# Reshaping a nanobody against a bacterial toxin

A proline stood out on the target, a bacterial toxin, in a loop just beyond a largely hydrophobic strand. The starting nanobody reached around it with CDR1 and CDR3, while CDR2 met the strand. Every structure and every effect on binding below was a model's prediction, not a measurement.

Target: MPPPKIYNWNADKNQLLLKERGISFERIVFEISLGNELDVVLHPNQEKYPGQMISMVEVDGYICAVPFVETDSEIFLKTIIPSRKATKTYRSKS

Starting nanobody: QVQLQESGGGLVQAGGSLRLSCAASGRPFTILIMGWFRKAPGKEREFVAAIAWSRGDTYYADSVKGRFAFSRDNAKNTVYLQMNSLKPEDTAVYYCVAEVMFIDDDDEVDIKDYWGQGTQVTVSS

Structure prediction before any mutation:
Amino acid sequence: MPPPKIYNWNADKNQLLLKERGISFERIVFEISLGNELDVVLHPNQEKYPGQMISMVEVDGYICAVPFVETDSEIFLKTIIPSRKATKTYRSKS
Amino acid sequence: QVQLQESGGGLVQAGGSLRLSCAASGRPFTILIMGWFRKAPGKEREFVAAIAWSRGDTYYADSVKGRFAFSRDNAKNTVYLQMNSLKPEDTAVYYCVAEVMFIDDDDEVDIKDYWGQGTQVTVSS
Repeated sequence: MPPPKIYNWNADKNQLLLKERGISFERIVFEISLGNELDVVLHPNQEKYPGQMISMVEVDGYICAVPFVETDSEIFLKTIIPSRKATKTYRSKS
Repeated sequence: QVQLQESGGGLVQAGGSLRLSCAASGRPFTILIMGWFRKAPGKEREFVAAIAWSRGDTYYADSVKGRFAFSRDNAKNTVYLQMNSLKPEDTAVYYCVAEVMFIDDDDEVDIKDYWGQGTQVTVSS
């Protein structure tokens, strides 16, 4: 079993997300630990964001797109994008 | 914004084979699902085969299972449908379809369906 990677993020961004969107990276990590990461896909813009991935995480009935970059030891969460369109899409698949 | 280009249709005798191709191109996108539907005269549009892109799971309609094989080239955003043991009942216009995701500079997620123009497959008895 490979060792689990550490989640990390910019602390100021986390504070802003909590204030403006009501959701934090800690909540995202919690939901992933419960098995609520429904999909992991490439970021559409690989020229601007090479290697960046998107985690599709269910939180409180919504789907959040969570861009991240990954190293051998770390998953660095970039932001949290709640999305009505992603919510509709992933609910229709379940 | 995204274009799907099908190729590979044509006329073939029953028992024969054809290979369809569909390439997706356009603005930066990520494929979520890609696959094929078909429409025969006097019938409703019918699901044929699809792949959930990131997981690689493939799905087939019962009517084509065992005869059609789906494959892909991730580097080219291209899917292939190998159609073997073709029957007159397989005669239809085959449409490539893709569900894709965009994320713009404002961190807005958009998910849209795109359809190709269709390619005619005709299986003579």

Numbering runs sequentially along each chain, without an antibody scheme. Mutated positions always belong to the binder, and each mutant was compared with the working design, the best so far.

## 1. Positions 28, 107 and 109

The first mutant changed P to F at position 28 in CDR1, and D to E at position 107 and V to I at position 109 in CDR3. The old residues lay against target N45, I81 and S83, respectively. Predicted binding improved, and this became the working design.

F28 extended to target E47, which also paired with binder R27. I109 added target A65, while E107 only grazed I81. Larger hydrophobic side chains may have filled spare room, offsetting the lost salt bridge from binder D105 to target K48.

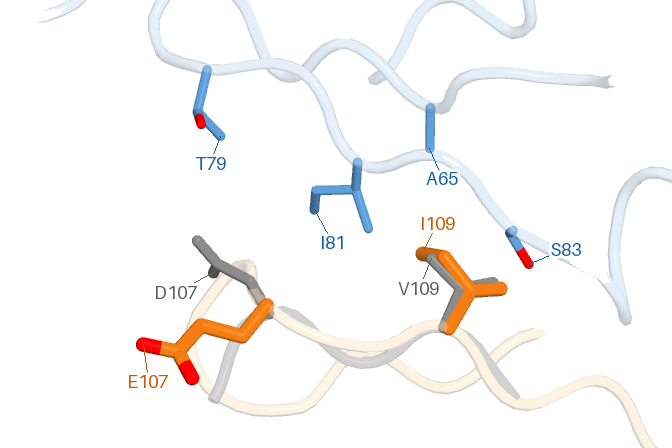
V to I at position 109 and D to E at position 107 beside target A65, T79, I81 and S83, with old side chains gray, new ones orange and target residues blue. The close-ups each come from a single predicted structure, whose polar contacts are dashed; the discussion ignores those that don't recur across predictions.

## 2. Positions 30, 102 and 109

Next came T to D at position 30, F to D at position 102 and I to R at position 109. T30 touched target V41 and P44 and hydrogen-bonded to the L42 backbone, F102 brushed P44, and I109 covered A65 and S83. Given these mutations, the model expected greatly diminished binding.

It could not place the binder reliably. Putting charges against largely nonpolar surfaces was a plausible cause.

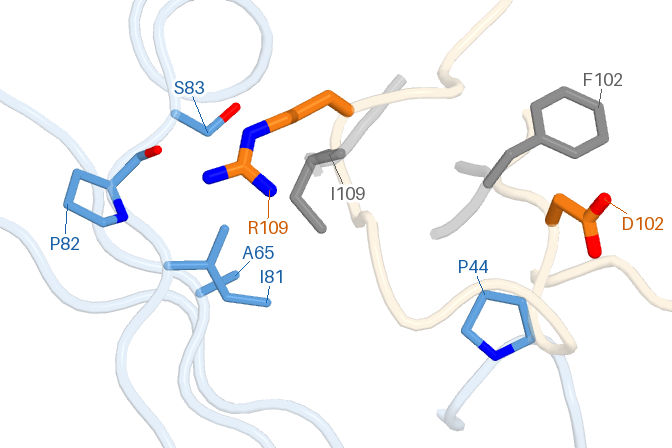
I to R at position 109 and F to D at position 102, overlaid on the earlier pose near target P44, A65, I81 and S83.

## 3. Positions 30, 105 and 107

This mutant combined T to M at position 30, D to E at position 105 and E to L at position 107. T30 held the target's strand and P44, while D105 and E107 skimmed target K48 and I81. The result was a far looser predicted binder than the working design.

Again no trustworthy pose emerged. Methionine is longer than threonine and lacks its hydroxyl, which may have spoiled a close, hydrogen-bonded fit.

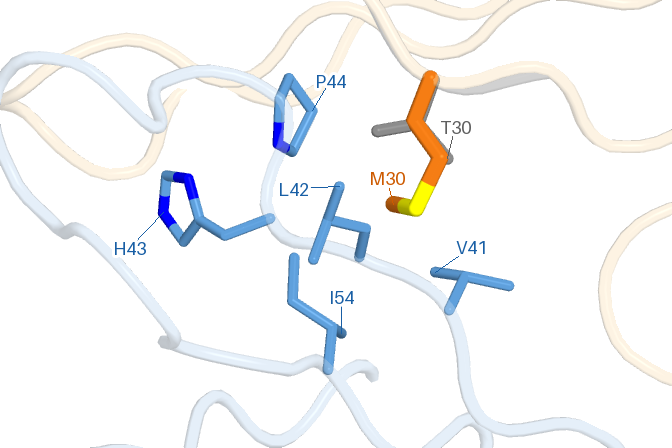
T to M at position 30, overlaid on the earlier pose near target V41, L42 and P44.

## 4. Positions 28 and 99

The mutations were F to L at position 28 and E to T at position 99. F28 rested on target N45 and E47, and CDR3's E99 formed a salt bridge with target K93. Together they made a better predicted binder, and both were carried forward.

L28 kept N45, T99 lightly touched target T89, and binder I111 gained target K85. That salt bridge was evidently dispensable, though the contacts did not clearly explain the gain.

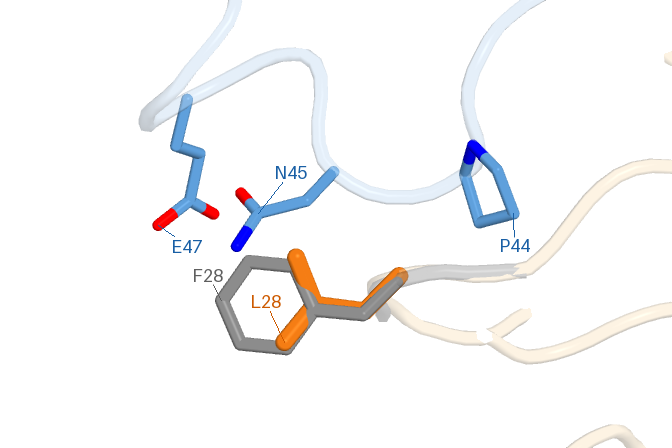
F to L at position 28 near target P44, N45 and E47.

## 5. Positions 28 and 33

Here L to F at position 28 accompanied I to K at position 33, both in CDR1. L28 touched target N45, and I33 lay along target K93. The mutant was expected to bind about as well as the working design, which was retained.

F28 regained target E47, while K33 found no lasting partner, as might be expected beside another lysine. The effects could have been small or could have cancelled.

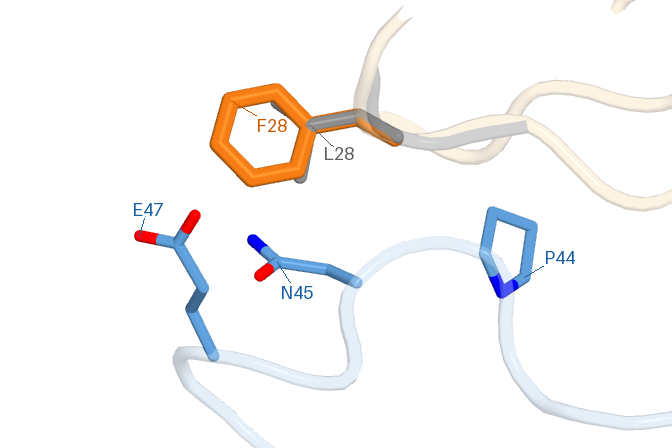
L to F at position 28 near target P44, N45 and E47.

## 6. Positions 28, 107 and 110

This set comprised L to I at position 28, E to Q at position 107 and D to G at position 110. L28 met target N45. E107 by now paired with target R21 and touched T79 and I81, and D110 paired with target K85. Predicted binding worsened sharply.

I28 added target P44, but Q107 made only glancing contacts and G110 no stable ones. Binder R27 also lost target E47. Removing acids that faced basic target residues probably mattered.

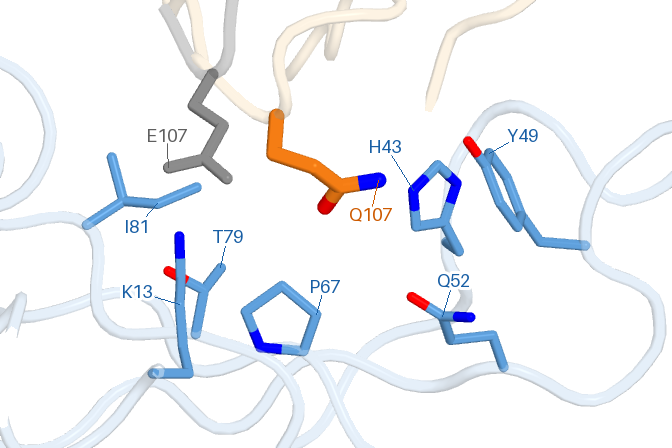
E to Q at position 107 near target Y49, Q52, T79 and I81.

## 7. Positions 33, 54 and 59

I to D at position 33 was joined in CDR2 by S to A at position 54 and Y to R at position 59. I33 lay on target K93, S54 hydrogen-bonded to the target's V40 backbone, and Y59 grazed K93. The model expected improved binding, and this became the working design.

D33 kept the K93 contact and added a salt bridge, A54 settled against target V41, and R59 had no consistent partner. Binder D110 also nestled against target K85. Charge pairing and a small hydrophobic contact could both have helped.

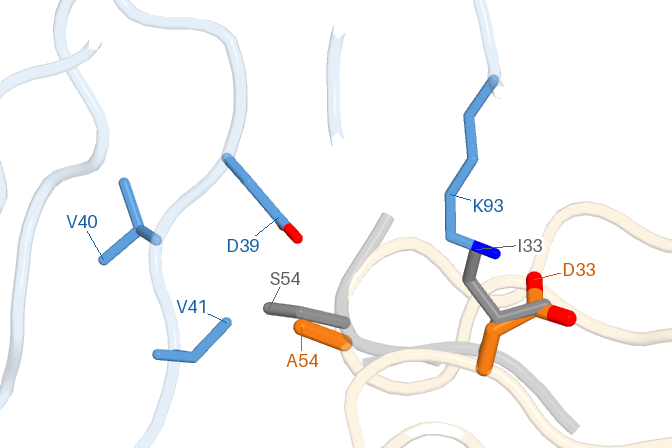
S to A at position 54 and I to D at position 33 near target D39, V40, V41 and K93.

## 8. Positions 54, 109 and 111

The mutant carried A to F at position 54, I to Y at position 109 and I to V at position 111. A54 touched target V41, I109 covered A65, I81 and S83, and I111 lay on the target helix at K85, A86 and T89. It was modelled as a much looser binder.

The pose shifted. F54 moved to target L38, D39 and M56, Y109 to R21, I81 and P82, and V111 to S83. The aromatic rings were probably too bulky for the original fit.

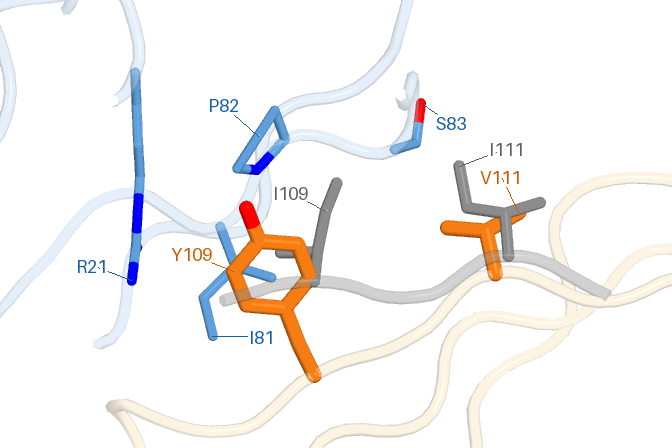
I to Y at position 109 and I to V at position 111 near target R21, I81, P82 and S83, with the old binder overlaid on the new pose.

## 9. Positions 28 and 110

L to I at position 28 came with D to T at position 110. L28 touched target N45, and D110 leaned on target K85 in a salt bridge. The pair made a far poorer predicted binder.

I28 reached target P44 as well, but binder R27 lost target E47, and T110 scarcely met K85. As in mutant 6, either the missing acid or the branching of isoleucine near the backbone could have been responsible.

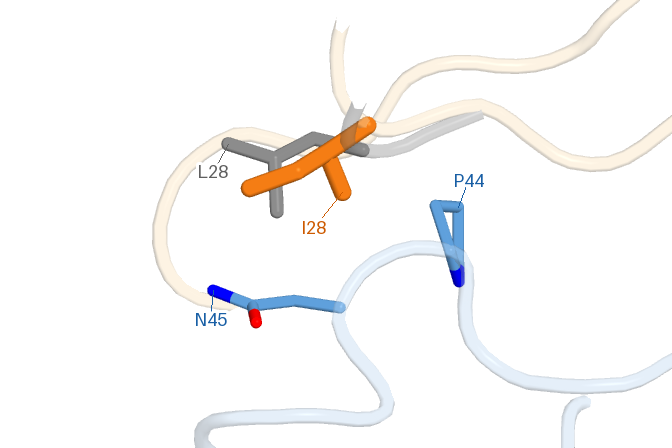
L to I at position 28 near target P44 and N45.

## 10. Positions 28, 33 and 107

These mutations were L to P at position 28, D to K at position 33 and E to D at position 107. L28 met target N45, while D33 and E107 paired with target K93 and R21. The mutant was predicted to bind much less avidly.

P28 only brushed the target loop, and K33 put a positive charge beside K93. D107 touched target I81 but seemed too short for R21. Lysine at 33 had been tolerated in mutant 5, but this time it displaced a salt bridge.

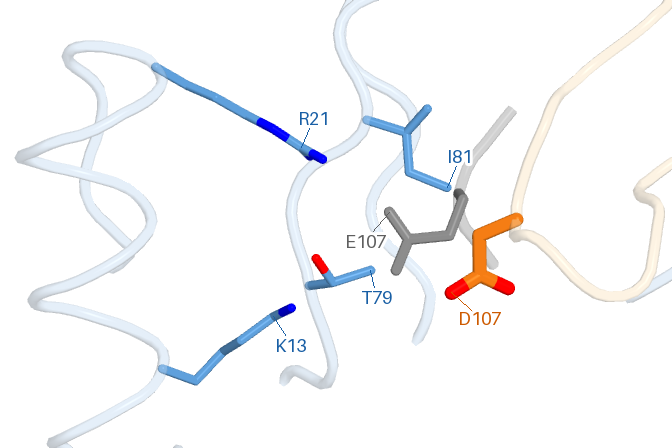
E to D at position 107 near target K13, R21, T79 and I81.

## 11. Positions 54, 99 and 102

This mutant introduced A to L at position 54, T to S at position 99 and F to K at position 102. A54 sat on target V41, T99 skimmed T89 and K93, and F102 skimmed P44. Computed binding fell steeply.

L54 spread onto target V40, while S99 and K102 remained marginal. In CDR3, I103, D106 and I109 lost target I81, H43 and A65, respectively. The larger leucine may have nudged the binder out of register.

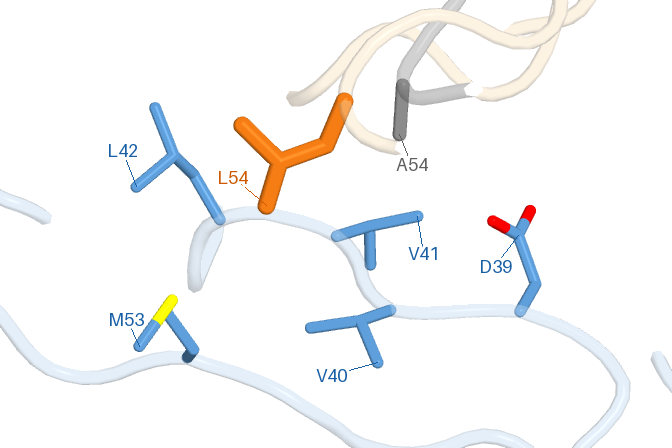
A to L at position 54 near target D39, V40, V41 and L42.

## 12. Positions 28, 103 and 110

The changes were L to T at position 28, I to V at position 103 and D to R at position 110. L28 touched target N45, I103 spanned P44 and I81, and D110 paired with K85. The model expected severely diminished binding.

T28 kept N45, V103 traded target I81 for H43, and R110 had no stable contact. The salt bridges to target E47 and R21 also vanished. Reversing the charge opposite K85 was a likely contributor.

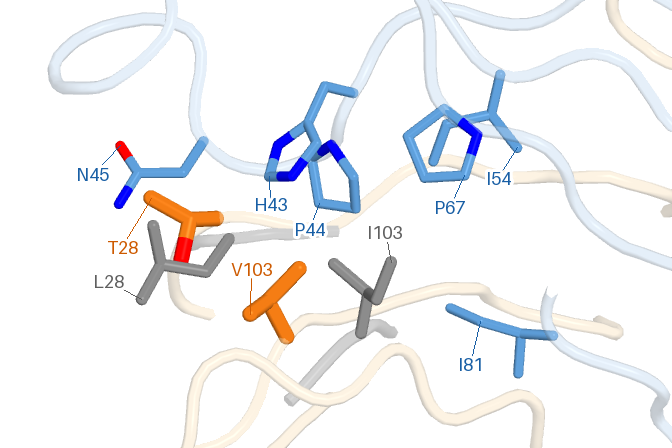
I to V at position 103 and L to T at position 28 near target H43, P44, N45 and I81.

## 13. Positions 30, 55 and 101

T to V at position 30 was combined with R to Y at position 55 and M to V at position 101. T30 touched target V41 and P44 and bonded to the L42 backbone, R55 grazed L38 and D39, and M101 lay on P44. The predicted result was a far looser binder.

The binder shifted, with Y55 reaching target L38 and the E37 backbone, and V101 moving to M56. V30 kept the nonpolar contacts but not the hydrogen bond. Since valine mimics threonine's shape, the missing hydroxyl was a reasonable suspect.

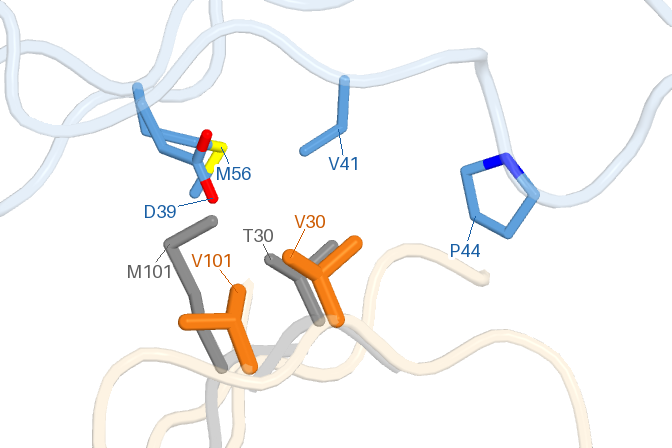
T to V at position 30 and M to V at position 101 near target V41, P44 and M56, with the old binder overlaid on the new pose.

## 14. Positions 29, 102 and 108

This mutant had F to L at position 29, F to D at position 102 and E to Q at position 108. Both phenylalanines brushed target P44, and E108 brushed I81. It was a poorer binder in the model.

L29 and D102 stayed peripheral, and Q108 drifted from the target. Binder L28, M101 and D106 lost target N45, P44 and H43, respectively, suggesting that the replaced residues had helped shape the loops.

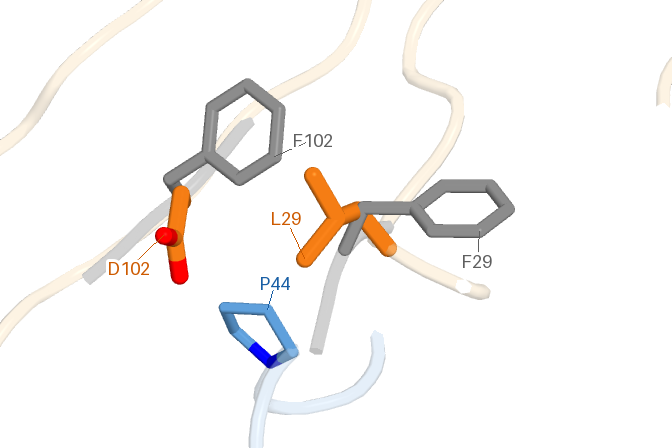
F to L at position 29 and F to D at position 102 near target P44.

## 15. Positions 33, 54 and 109

The mutations were D to T at position 33, A to G at position 54 and I to L at position 109. D33 paired with target K93, A54 touched V41, and I109 covered A65, I81 and S83. The mutant was expected to bind less avidly.

T33 hardly reached K93, G54 exchanged V41 for a backbone hydrogen bond to target D39, and L109 missed A65. The new bond apparently could not repay the lost charge pair and nonpolar contacts.

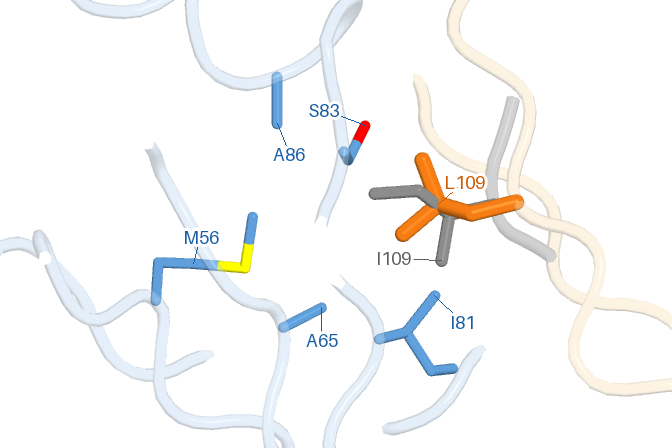
I to L at position 109 near target A65, I81 and S83.

## 16. Positions 32 and 109

Here the mutant had L to K at position 32 and I to R at position 109. L32 rested on target V41, and I109 on A65, I81 and S83. Predicted binding dropped drastically.

The model found no dependable arrangement, as with R109 in mutant 2. Both mutations put a long, charged side chain on a hydrophobic patch, where shedding water would probably be costly.

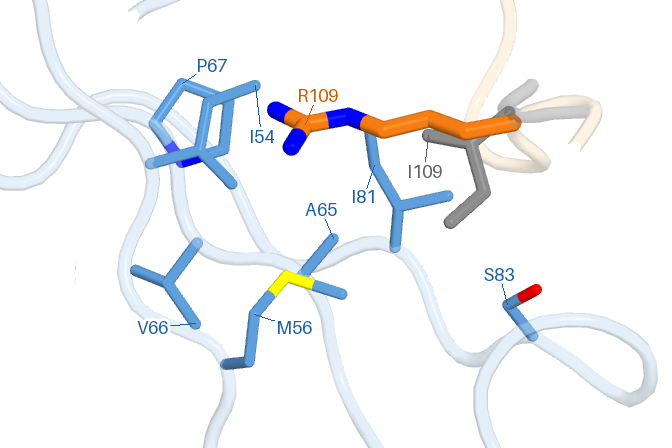
I to R at position 109, overlaid on the earlier pose near target A65, I81 and S83.

## 17. Positions 29 and 106

F to W at position 29 was paired with D to N at position 106. F29 grazed target P44, while D106 hydrogen-bonded to H43 and lay against P67. The model expected diminished binding.

W29 remained peripheral, and N106 held no lasting contact. Binder I109 also lost target A65. The amide may have been a weaker partner for histidine than the carboxylate, though tryptophan's bulk could have contributed.

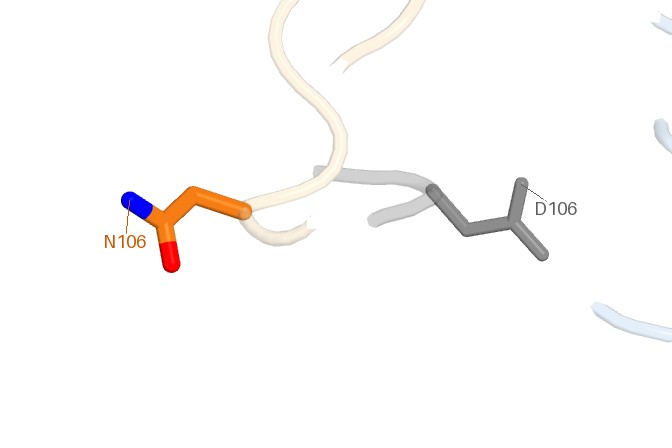
D to N at position 106, with the old binder overlaid on the new pose and no target residue close enough to draw.

## 18. Positions 28 and 33

This mutant took L to K at position 28 and D to N at position 33. L28 touched target N45, and D33 paired with K93. It emerged as a looser predicted binder.

K28 kept N45, but N33 let go of K93, and several CDR3 contacts slipped. Asparagine is about the size of aspartate, so the missing charge was a plausible explanation.

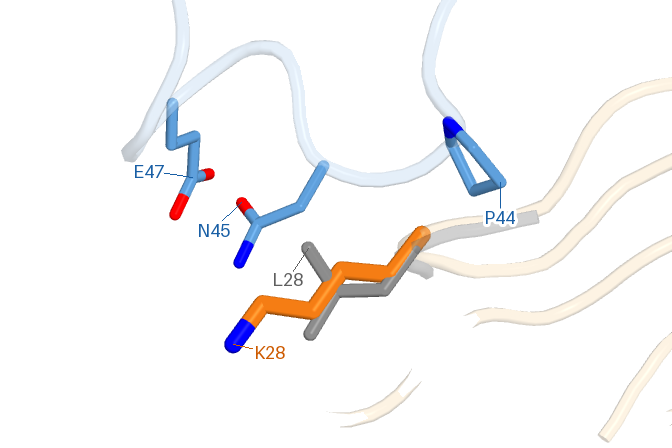
L to K at position 28 near target P44, N45 and E47.

## 19. Positions 28 and 32

L to N at position 28 went with L to F at position 32. The leucines touched target N45 and V41, respectively. These mutations made a far poorer predicted binder.

N28 kept N45, and F32 added target T89 and Y90. However, binder D106 lost target H43, I109 lost A65, and D110 sat less closely on K85. The ring may have wedged against the helix at CDR3's expense.

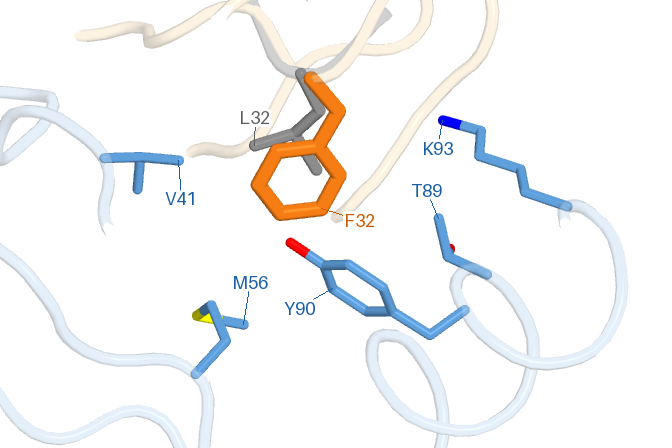
L to F at position 32 near target V41, T89, Y90 and K93.

## What the predictions favored

The best design was mutant 7, which accumulated the mutations of mutants 1, 4 and 7. It differed from the start by L28, D33, A54, R59, T99, E107 and I109, with far better predicted binding and a confidently modelled interface.

Final nanobody: QVQLQESGGGLVQAGGSLRLSCAASGRLFTILDMGWFRKAPGKEREFVAAIAWARGDTRYADSVKGRFAFSRDNAKNTVYLQMNSLKPEDTAVYYCVATVMFIDDDEEIDIKDYWGQGTQVTVSS

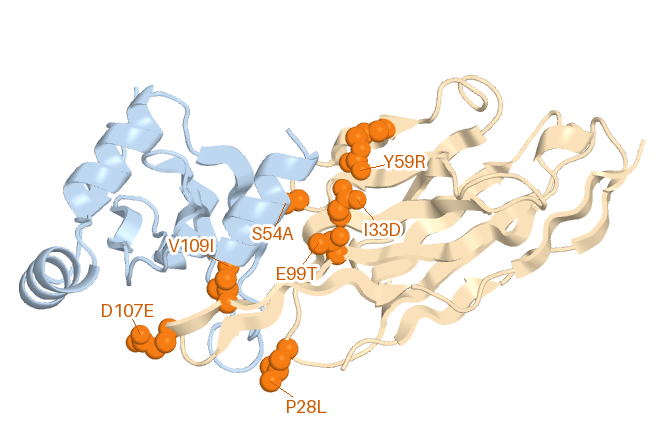
The final complex, with the target pale blue, the binder pale orange and side chains that differ from the start as orange spheres.

Because mutations always came in groups, preferences at single positions remained inferences. The predictions favored closely fitting nonpolar side chains: binder L32 and a small A54 on target V41, L28 on N45, M101 and I103 around P44, I109 on A65, I81 and S83, and I111 along the helix. Binder T30 suited its place by combining compactness with a hydrogen bond to the target's L42 backbone.

Around this core, the model favored complementary polar partners. Binder D33 faced target K93, E107 faced R21, D110 faced K85, D106 faced H43, and R27 faced E47. It disfavored mutants that neutralized or reversed those acids, replaced T30, put charges at positions 32 or 109, or added bulk at 32, 54 or 109, even when the larger side chain gained contacts of its own.